# Antibody substitutions against a Bacillaceae S4 domain-containing protein

Target, an S4 domain-containing protein from Bacillaceae: VQVVEIRDDTVSSLRLDAICSSMSRQSRQKAQVLVKNGLVKVNWKVIEDPSYALAEGDMVSIRGFGRFRMKNIDGKTKKGKWRLTFEKQK

Starting antibody Fv, with heavy and light chains each numbered sequentially: VH: QVQLVESGGGLVQPGGSLRLSCAASGFTFSDHSMSWVRQAPGKGLEWVSAISTTGYYIYYADSVKGRFTISRDNSKNTLYLQMNSLRAEDTAVYYCARRVYGRGVGFRLDVWGQGTLVTVSS VL: QSALTQPASVSGSPGQSITISCTGTSSDIGDSSYLSWYQQHPGKAPKLMIYGVSNRPSGVSNRFSGSKSGNTASLTISGLQAGDEADYYCSSFDAGSNRFVFGTGTKVEIK

This is the structural model for those sequences.
Amino acid sequence: VQVVEIRDDTVSSLRLDAICSSMSRQSRQKAQVLVKNGLVKVNWKVIEDPSYALAEGDMVSIRGFGRFRMKNIDGKTKKGKWRLTFEKQK
Amino acid sequence: QVQLVESGGGLVQPGGSLRLSCAASGFTFSDHSMSWVRQAPGKGLEWVSAISTTGYYIYYADSVKGRFTISRDNSKNTLYLQMNSLRAEDTAVYYCARRVYGRGVGFRLDVWGQGTLVTVSS
Amino acid sequence: QSALTQPASVSGSPGQSITISCTGTSSDIGDSSYLSWYQQHPGKAPKLMIYGVSNRPSGVSNRFSGSKSGNTASLTISGLQAGDEADYYCSSFDAGSNRFVFGTGTKVEIK
Repeated sequence: VQVVEIRDDTVSSLRLDAICSSMSRQSRQKAQVLVKNGLVKVNWKVIEDPSYALAEGDMVSIRGFGRFRMKNIDGKTKKGKWRLTFEKQK
Repeated sequence: QVQLVESGGGLVQPGGSLRLSCAASGFTFSDHSMSWVRQAPGKGLEWVSAISTTGYYIYYADSVKGRFTISRDNSKNTLYLQMNSLRAEDTAVYYCARRVYGRGVGFRLDVWGQGTLVTVSS
Repeated sequence: QSALTQPASVSGSPGQSITISCTGTSSDIGDSSYLSWYQQHPGKAPKLMIYGVSNRPSGVSNRFSGSKSGNTASLTISGLQAGDEADYYCSSFDAGSNRFVFGTGTKVEIK
């Protein structure tokens, strides 16, 4: 598997909609719509629950935006956001 | 089999420097945050430093900030700890450990090396 | 950095059950599920015995169990055996400061 990009980012929560917002570089509201409309898979299963909690190693496919893998959940910032690392795959 | 092997410990004078290495095998090193934990002779465990998978996030215990530098080379599956301005209180066995996060159970150090002894003495 | 409080030692006879306590703050223990226990034999590296308060890694005997109540985490060793003689450390991960906090350590002795 070829990795196109590795990105470190902060997100407000480990919810699928928040992380998809980072991965797709779309608004949180747009990402929530993508999830609810069945356009997001986690570990090859469609997940329509925007509050689904992601974990290290999860594969996330977002139709129209690509496939991503959660590499690391590192901890929180002083303001309580989650520090994470993910990679975009071909 | 998952394995971590530390090296680079030894005897050094106060104010001196030492670089520790931790060679990883049996897992995808670049997918894991790594930590250094030390243990002074006859004492308990003390967390020292941690580094994220890419090296973007780095953390230090207050006792070593400004003196120690953690780094990693993912192409060589190796974690490093550069220790400068060493003091007698830095005398300890230094362990590298793999950090994992699990859904619903959080963070833990699931794999440890056997440690390398650093002695700071005149 | 503050440490979690453990008794210095706990002893028991072969076959008995013993419990090791680990006391901290609400942020370290009471409200946290990031609790772990490590076993360390003399001259050896620590070994993860319990994580997430009560989960056992593969290969760890079910004689080891973990729990918490309030701001106290507990490790219970049932059916005490000679091989259980070791130091035991509790640990919490503080996500706010991104560091592990270890307990003061407990020596388990078989008498």

All structures and outcomes here came from computed predictions of the interface, and no affinity was measured.

## Step 1: heavy Thr53Ser

Heavy Thr53Ser was predicted to bind more tightly than the starting design. In CDR-H2, threonine had rested against target Asn72. Serine kept that packing and added a backbone hydrogen bond to the same residue, perhaps because losing the methyl group let the loop settle closer. This variant became the template.

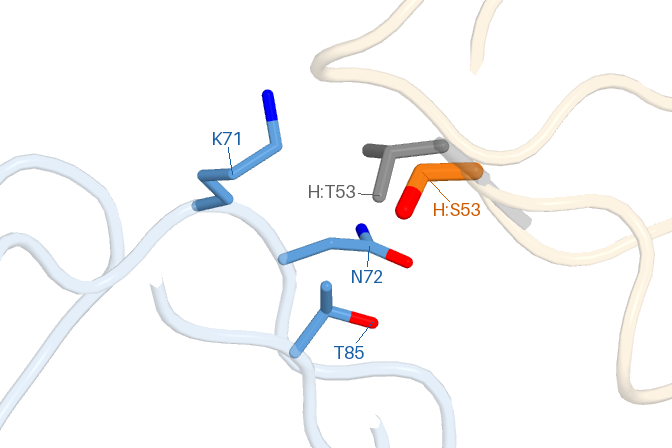
Heavy Thr53Ser beside target Lys71, Asn72 and Thr85, with the old side chain gray, the new one orange and target residues blue. The close-ups each come from a single predicted structure, whose polar contacts are dashed; a bond that most other predictions lack is treated as absent in the text.

## Step 2: heavy Tyr101Phe

With heavy Tyr101Phe, the modelled interaction got weaker. Both rings, in CDR-H3, packed on target Leu14, Ala55, Glu56 and Ile73, and the backbone hydrogen bond to Glu56 survived. Elsewhere, heavy Asp31 came near the like-charged target Glu87, but that also happened in neutral variants, so the contacts left the decline unexplained. The template kept tyrosine.

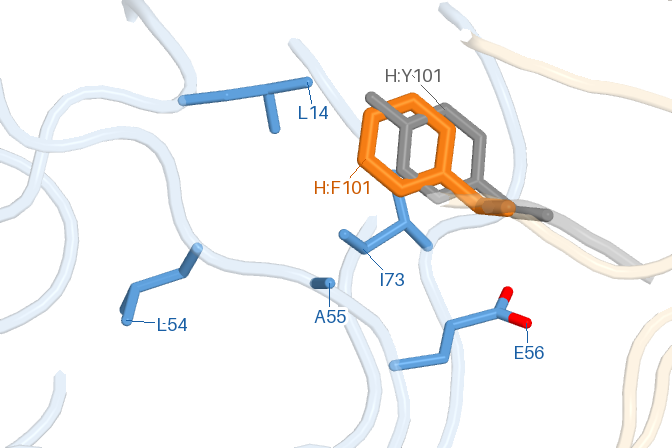
Heavy Tyr101Phe among target Leu14, Ala55, Glu56 and Ile73.

## Step 3: heavy Ser33Asn + Arg99Tyr

Heavy Ser33Asn + Arg99Tyr was predicted to be strongly deleterious and was discarded. Ser33, in CDR-H1, had only grazed target Asn72 and Asp74. Arg99, in CDR-H3, had formed a salt bridge with Asp74 and hydrogen-bonded to the backbone of target Ile73 and Asp74. Tyrosine could not supply that charge, a plausible cause, but the variant had no reliable placement and the two effects could not be separated.

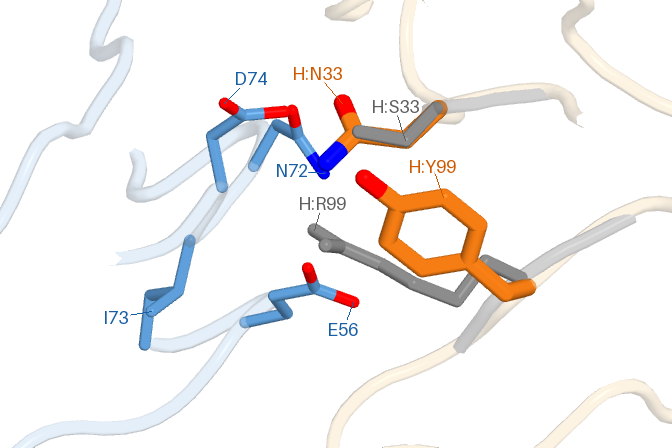
Heavy Ser33Asn + Arg99Tyr laid onto the template's pose, near target Glu56, Asn72, Ile73 and Asp74.

## Step 4: heavy Asp31Glu

Heavy Asp31Glu was expected to hurt considerably. The CDR-H1 aspartate had formed salt bridges with target Arg69 and Lys71, whereas glutamate held only Arg69. Heavy Arg99 also lost its hydrogen bond to the target Asp74 backbone. Since the charge was unchanged, the extra methylene probably put the carboxylate out of position for the basic pair. Aspartate stayed.

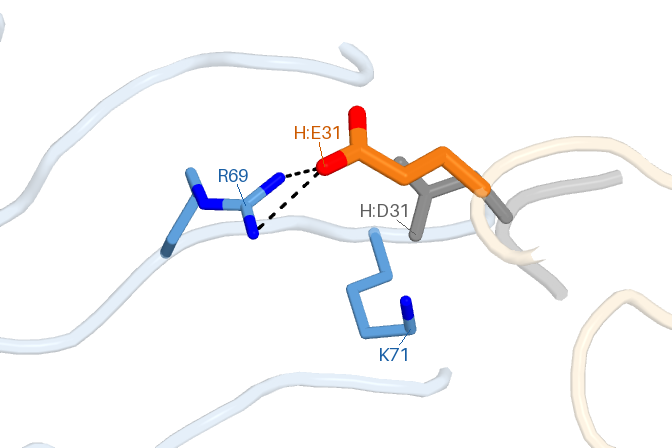
Heavy Asp31Glu facing target Arg69 and Lys71.

## Step 5: heavy Ser53Gly

Predicted binding was essentially unchanged by heavy Ser53Gly. Glycine gave up the packing on target Asn72 but preserved the backbone hydrogen bond, while heavy Ser30 gained a hydrogen bond to target Lys71 and heavy Thr54 packed on target Thr85. Alongside step 1, this suggested that a small residue allowing backbone contact mattered more than the hydroxyl. Serine remained in the template.

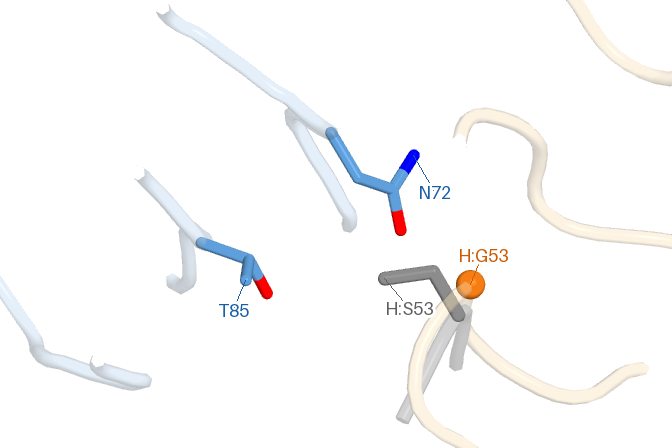
Heavy Ser53Gly next to target Asn72 and Thr85.

## Step 6: light Gly96Glu

Light Gly96Glu was predicted to be neutral. The CDR-L3 glycine had just brushed target Lys76, and glutamate found no lasting partner. Placing an acid near a lysine thus did not produce a salt bridge, possibly because the side chain stayed in solvent. It was not carried forward.

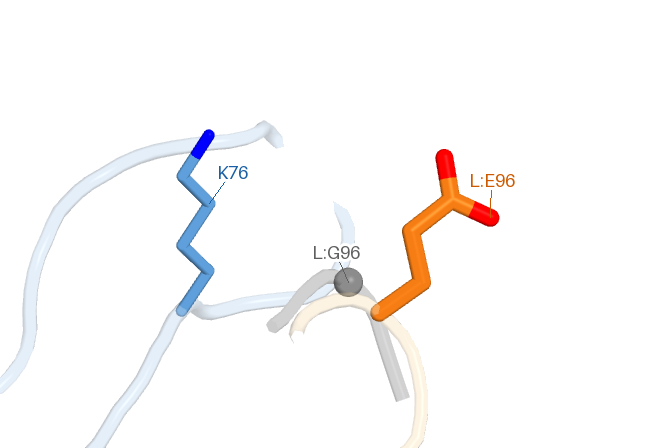
Light Gly96Glu near target Lys76.

## Step 7: heavy His32Tyr

The heavy His32Tyr variant was predicted to bind more weakly and was set aside. Histidine, in CDR-H1, had made marginal contact with target Asn72, and tyrosine made none consistently. Heavy Ser53 lost its backbone hydrogen bond to Asn72, and heavy Tyr59 its hydrogen bond to target Asp74. The larger ring may have acted indirectly, by shifting the neighbouring loop.

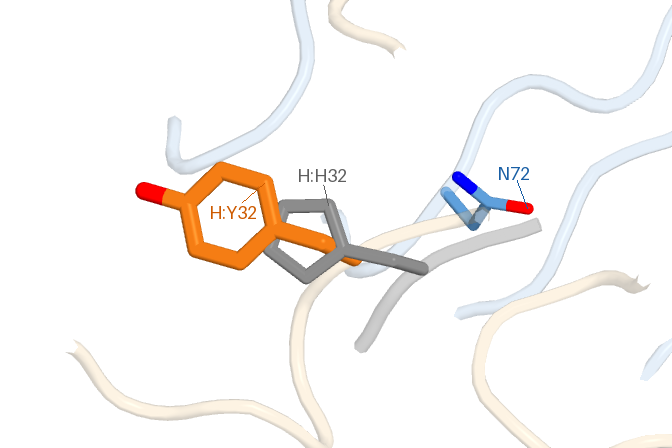
Heavy His32Tyr near target Asn72.

## Step 8: heavy Arg103Gly

Heavy Arg103Gly made the modelled interaction much weaker. This CDR-H3 arginine had formed a salt bridge with target Asp58, hydrogen-bonded to the Ala53 backbone and packed on Ala55. Glycine only skimmed that target loop, and hydrogen bonds from heavy Thr54, Tyr59 and Arg99 disappeared too. Arginine's reach and charge appeared to steady the wider interface, and the template retained it.

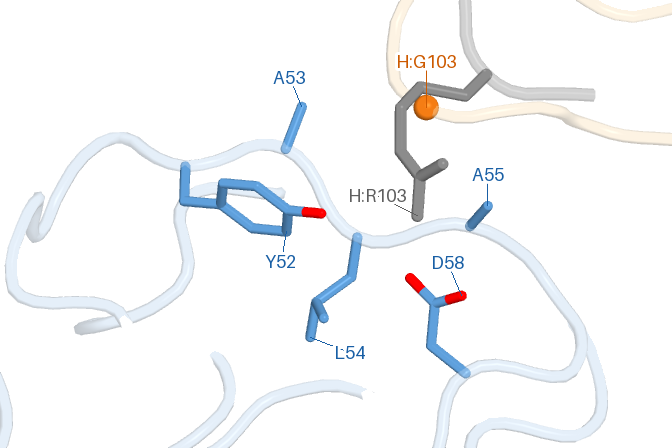
Heavy Arg103Gly beside target Tyr52, Ala53, Leu54, Ala55 and Asp58.

## Step 9: heavy Asp31Gly + Arg99Thr

A large loss of binding was predicted for heavy Asp31Gly + Arg99Thr. The pair removed the charges that had bridged heavy Asp31 to target Arg69 and Lys71, and heavy Arg99 to target Asp74. No dependable binding arrangement emerged. Either loss might have been enough, and neither substitution was kept.

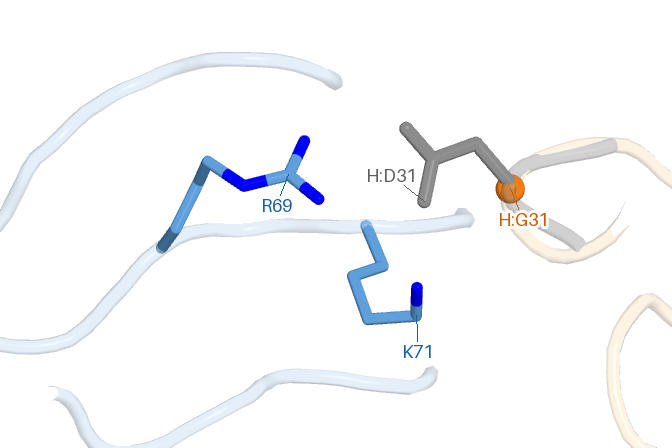
Heavy Asp31Gly near target Arg69 and Lys71, with the variant laid onto the template's pose.

## Step 10: heavy Tyr59Lys

Heavy Tyr59Lys was expected neither to help nor to hurt. The CDR-H2 tyrosine had packed on and hydrogen-bonded to target Asp74 and Arg83, while lysine made no persistent contact. Light Ala95 gained packing on target Trp82, which may have compensated in part. Despite its many interactions, Tyr59 seemed replaceable, though it stayed in the template.

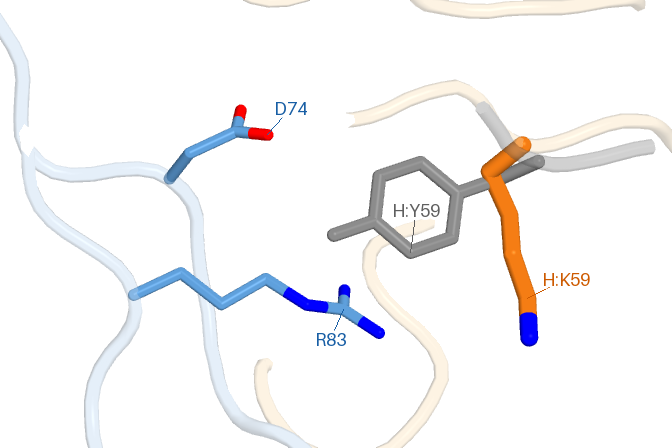
Heavy Tyr59Lys near target Asp74 and Arg83.

## Step 11: heavy Arg99Gly

On its own, heavy Arg99Gly was predicted to bind far more weakly. It removed the side chain that had paired with target Asp74 and bonded to the backbone of Ile73 and Asp74, and the antibody could no longer be placed with confidence. This supported the inference that losing Arg99 contributed in steps 3 and 9, although glycine could also have loosened CDR-H3. Arginine was retained.

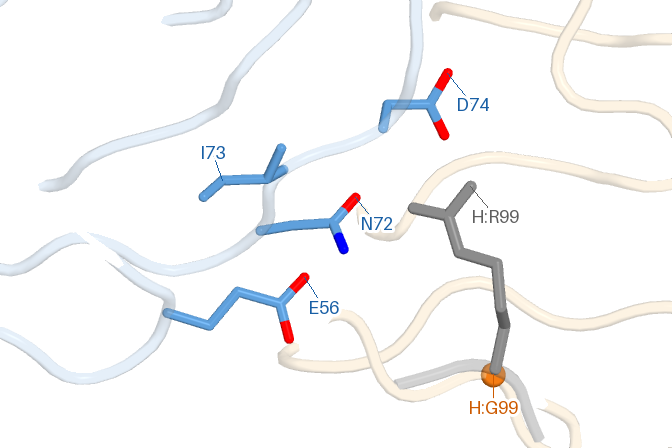
Heavy Arg99Gly laid onto the template's pose, near target Glu56, Asn72, Ile73 and Asp74.

## Step 12: heavy Tyr59His + light Asn98Glu

Together, heavy Tyr59His + light Asn98Glu were expected to hurt badly, and both were dropped. Tyr59 had engaged target Asp74 and Arg83. Asn98, in CDR-L3, had packed on target Gly75 and hydrogen-bonded to the Lys76 backbone. The variant's pose was too uncertain to assign new contacts. The tolerance of lysine at heavy 59 cast suspicion on the glutamate, an acid introduced near target Asp74, but neither substitution was tested alone.

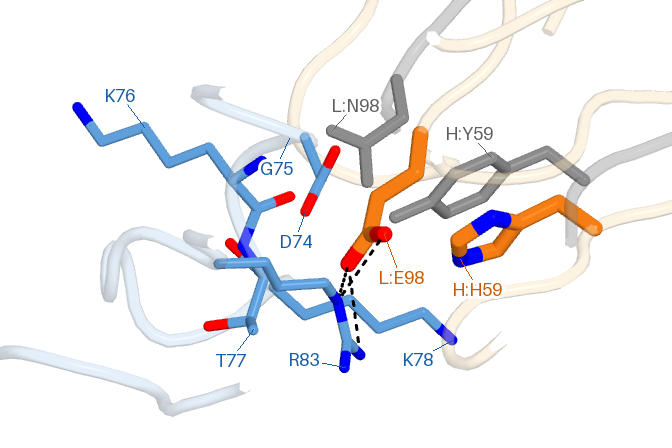
Heavy Tyr59His + light Asn98Glu around target Asp74, Gly75, Lys76 and Arg83.

## Step 13: heavy Ser33Glu + Phe107Leu

The modelled interaction weakened sharply with heavy Ser33Glu + Phe107Leu, and the template was unchanged. Ser33 had lain at the edge of target Asn72 and Asp74, while Phe107, in CDR-H3, had packed on target Ile73 and Trp82. No credible pose was obtained. Glutamate might have crowded or repelled Asp74, but an effect of the leucine could not be excluded.

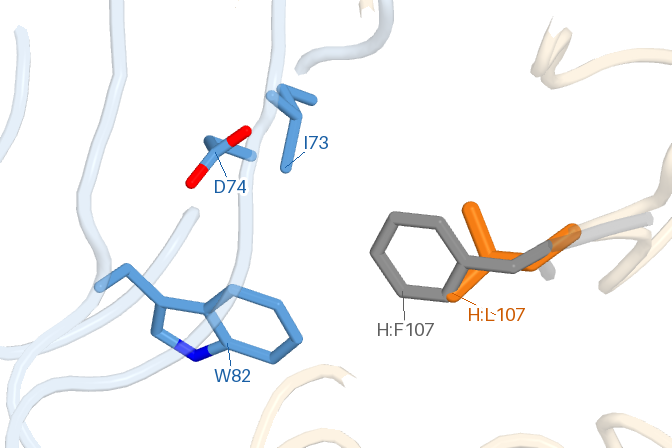
Heavy Phe107Leu near target Ile73, Asp74 and Trp82, with the variant laid onto the template's pose.

## Step 14: heavy Ser52Glu

Heavy Ser52Glu was predicted to be deleterious. Like the serine it replaced in CDR-H2, glutamate packed on target Asp74, and it added a hydrogen bond to target Thr85. Heavy Thr54 traded its hydrogen bond with target Asp8 for packing on Ile6. The cost of setting one carboxylate against another probably outweighed the new bond, and the substitution was not adopted.

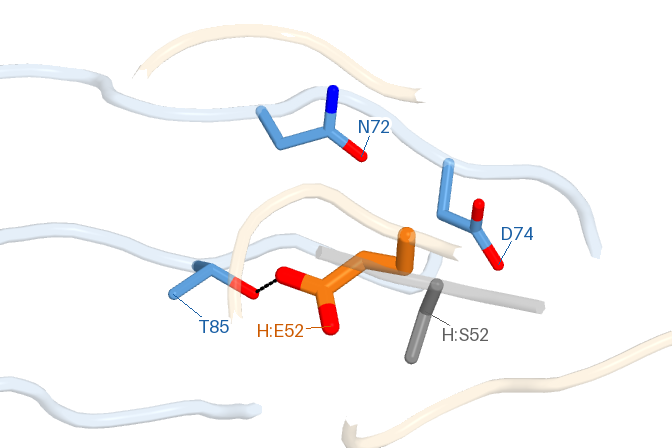
Heavy Ser52Glu beside target Asn72, Asp74 and Thr85.

## Step 15: heavy Ser52Met + Phe107Pro

Heavy Ser52Met + Phe107Pro was predicted to be beneficial and became the template. Methionine packed on target Asp74 without adding charge, while proline gave up the phenylalanine's contacts with target Ile73 and Trp82.

The surrounding interface rearranged. Heavy Arg99 gained a salt bridge with target Glu56, heavy Tyr101 a backbone-to-backbone hydrogen bond with that residue, and heavy Ser53 a further hydrogen bond to target Asn72. Heavy Thr54 and Tyr56 lost their contacts with target Asp8. Proline may have reshaped CDR-H3, but neither substitution could be credited separately.

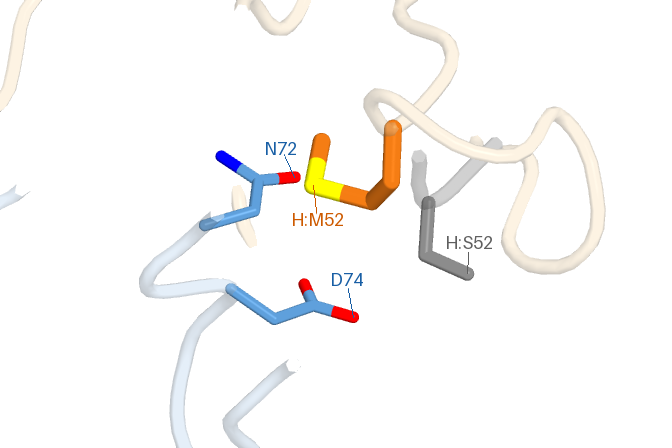
Heavy Ser52Met beside target Asn72 and Asp74.

## Step 16: heavy Tyr101Phe

In this template, heavy Tyr101Phe made the modelled interaction stronger and was kept. Both rings packed on target Leu14, Glu56, Ile73 and Trp82 and held the same backbone hydrogen bonds to Glu56. Light Tyr34 gained packing on Trp82, while heavy Ser53 lost its recently added hydrogen bond to target Asn72.

The same substitution had been unfavorable in step 2, when the ring touched target Ala55 instead of Trp82. Its new surroundings may have suited a ring without a hydroxyl, although the contacts did not establish this.

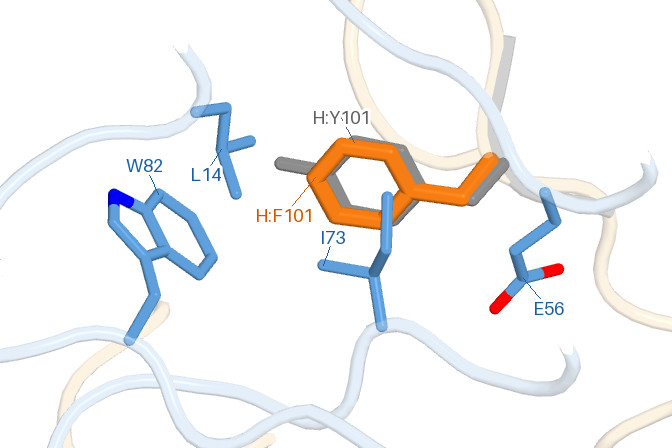
Heavy Tyr101Phe among target Leu14, Glu56, Ile73 and Trp82.

## The resulting design

The best design overall carried heavy Ser52Met + Thr53Ser + Tyr101Phe + Phe107Pro, with the light chain unchanged. It had a confidently modelled interface and was predicted to bind much more tightly than the starting antibody.

Final sequence: VH: QVQLVESGGGLVQPGGSLRLSCAASGFTFSDHSMSWVRQAPGKGLEWVSAIMSTGYYIYYADSVKGRFTISRDNSKNTLYLQMNSLRAEDTAVYYCARRVFGRGVGPRLDVWGQGTLVTVSS VL: QSALTQPASVSGSPGQSITISCTGTSSDIGDSSYLSWYQQHPGKAPKLMIYGVSNRPSGVSNRFSGSKSGNTASLTISGLQAGDEADYYCSSFDAGSNRFVFGTGTKVEIK

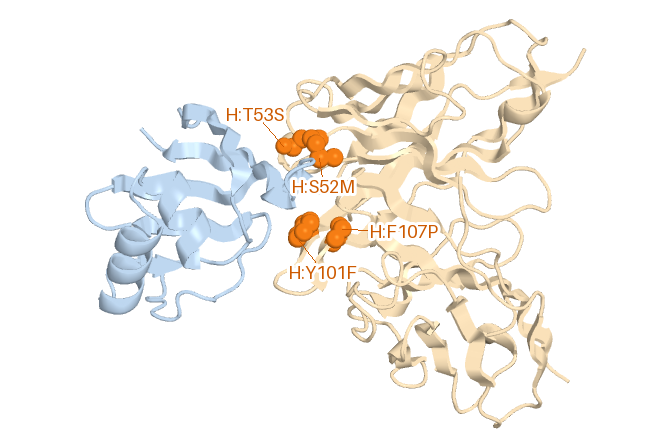
The whole final complex, with the target pale blue, the antibody pale orange and side chains that differ from the start as orange spheres.

## What the predictions favored against this target

The predictions favored well-placed charges. Heavy Arg99 bonded to the target backbone at Ile73 and Asp74, and in the final design paired with Glu56. Heavy Arg103 reached target Asp58 and the Tyr52 to Ala55 loop. Heavy 31 needed the short acid, aspartate, to engage both target Arg69 and Lys71.

An aromatic ring at heavy 101 covered target Leu14, Ile73 and Trp82, with phenylalanine preferred only after methionine at heavy 52 and proline at heavy 107 had arrived together. A small residue at heavy 53 suited target Asn72, and the light chain contributed Tyr34 and Ala95 against target Trp82. Heavy 59 and light 96 each tolerated a charged replacement without predicted gain.

The predictions argued against removing either CDR-H3 arginine, lengthening heavy Asp31 or putting tyrosine at heavy 32. They also disfavored new acids near target Asp74, with direct evidence at heavy 52 and only paired substitutions implicating heavy 33 and light 98.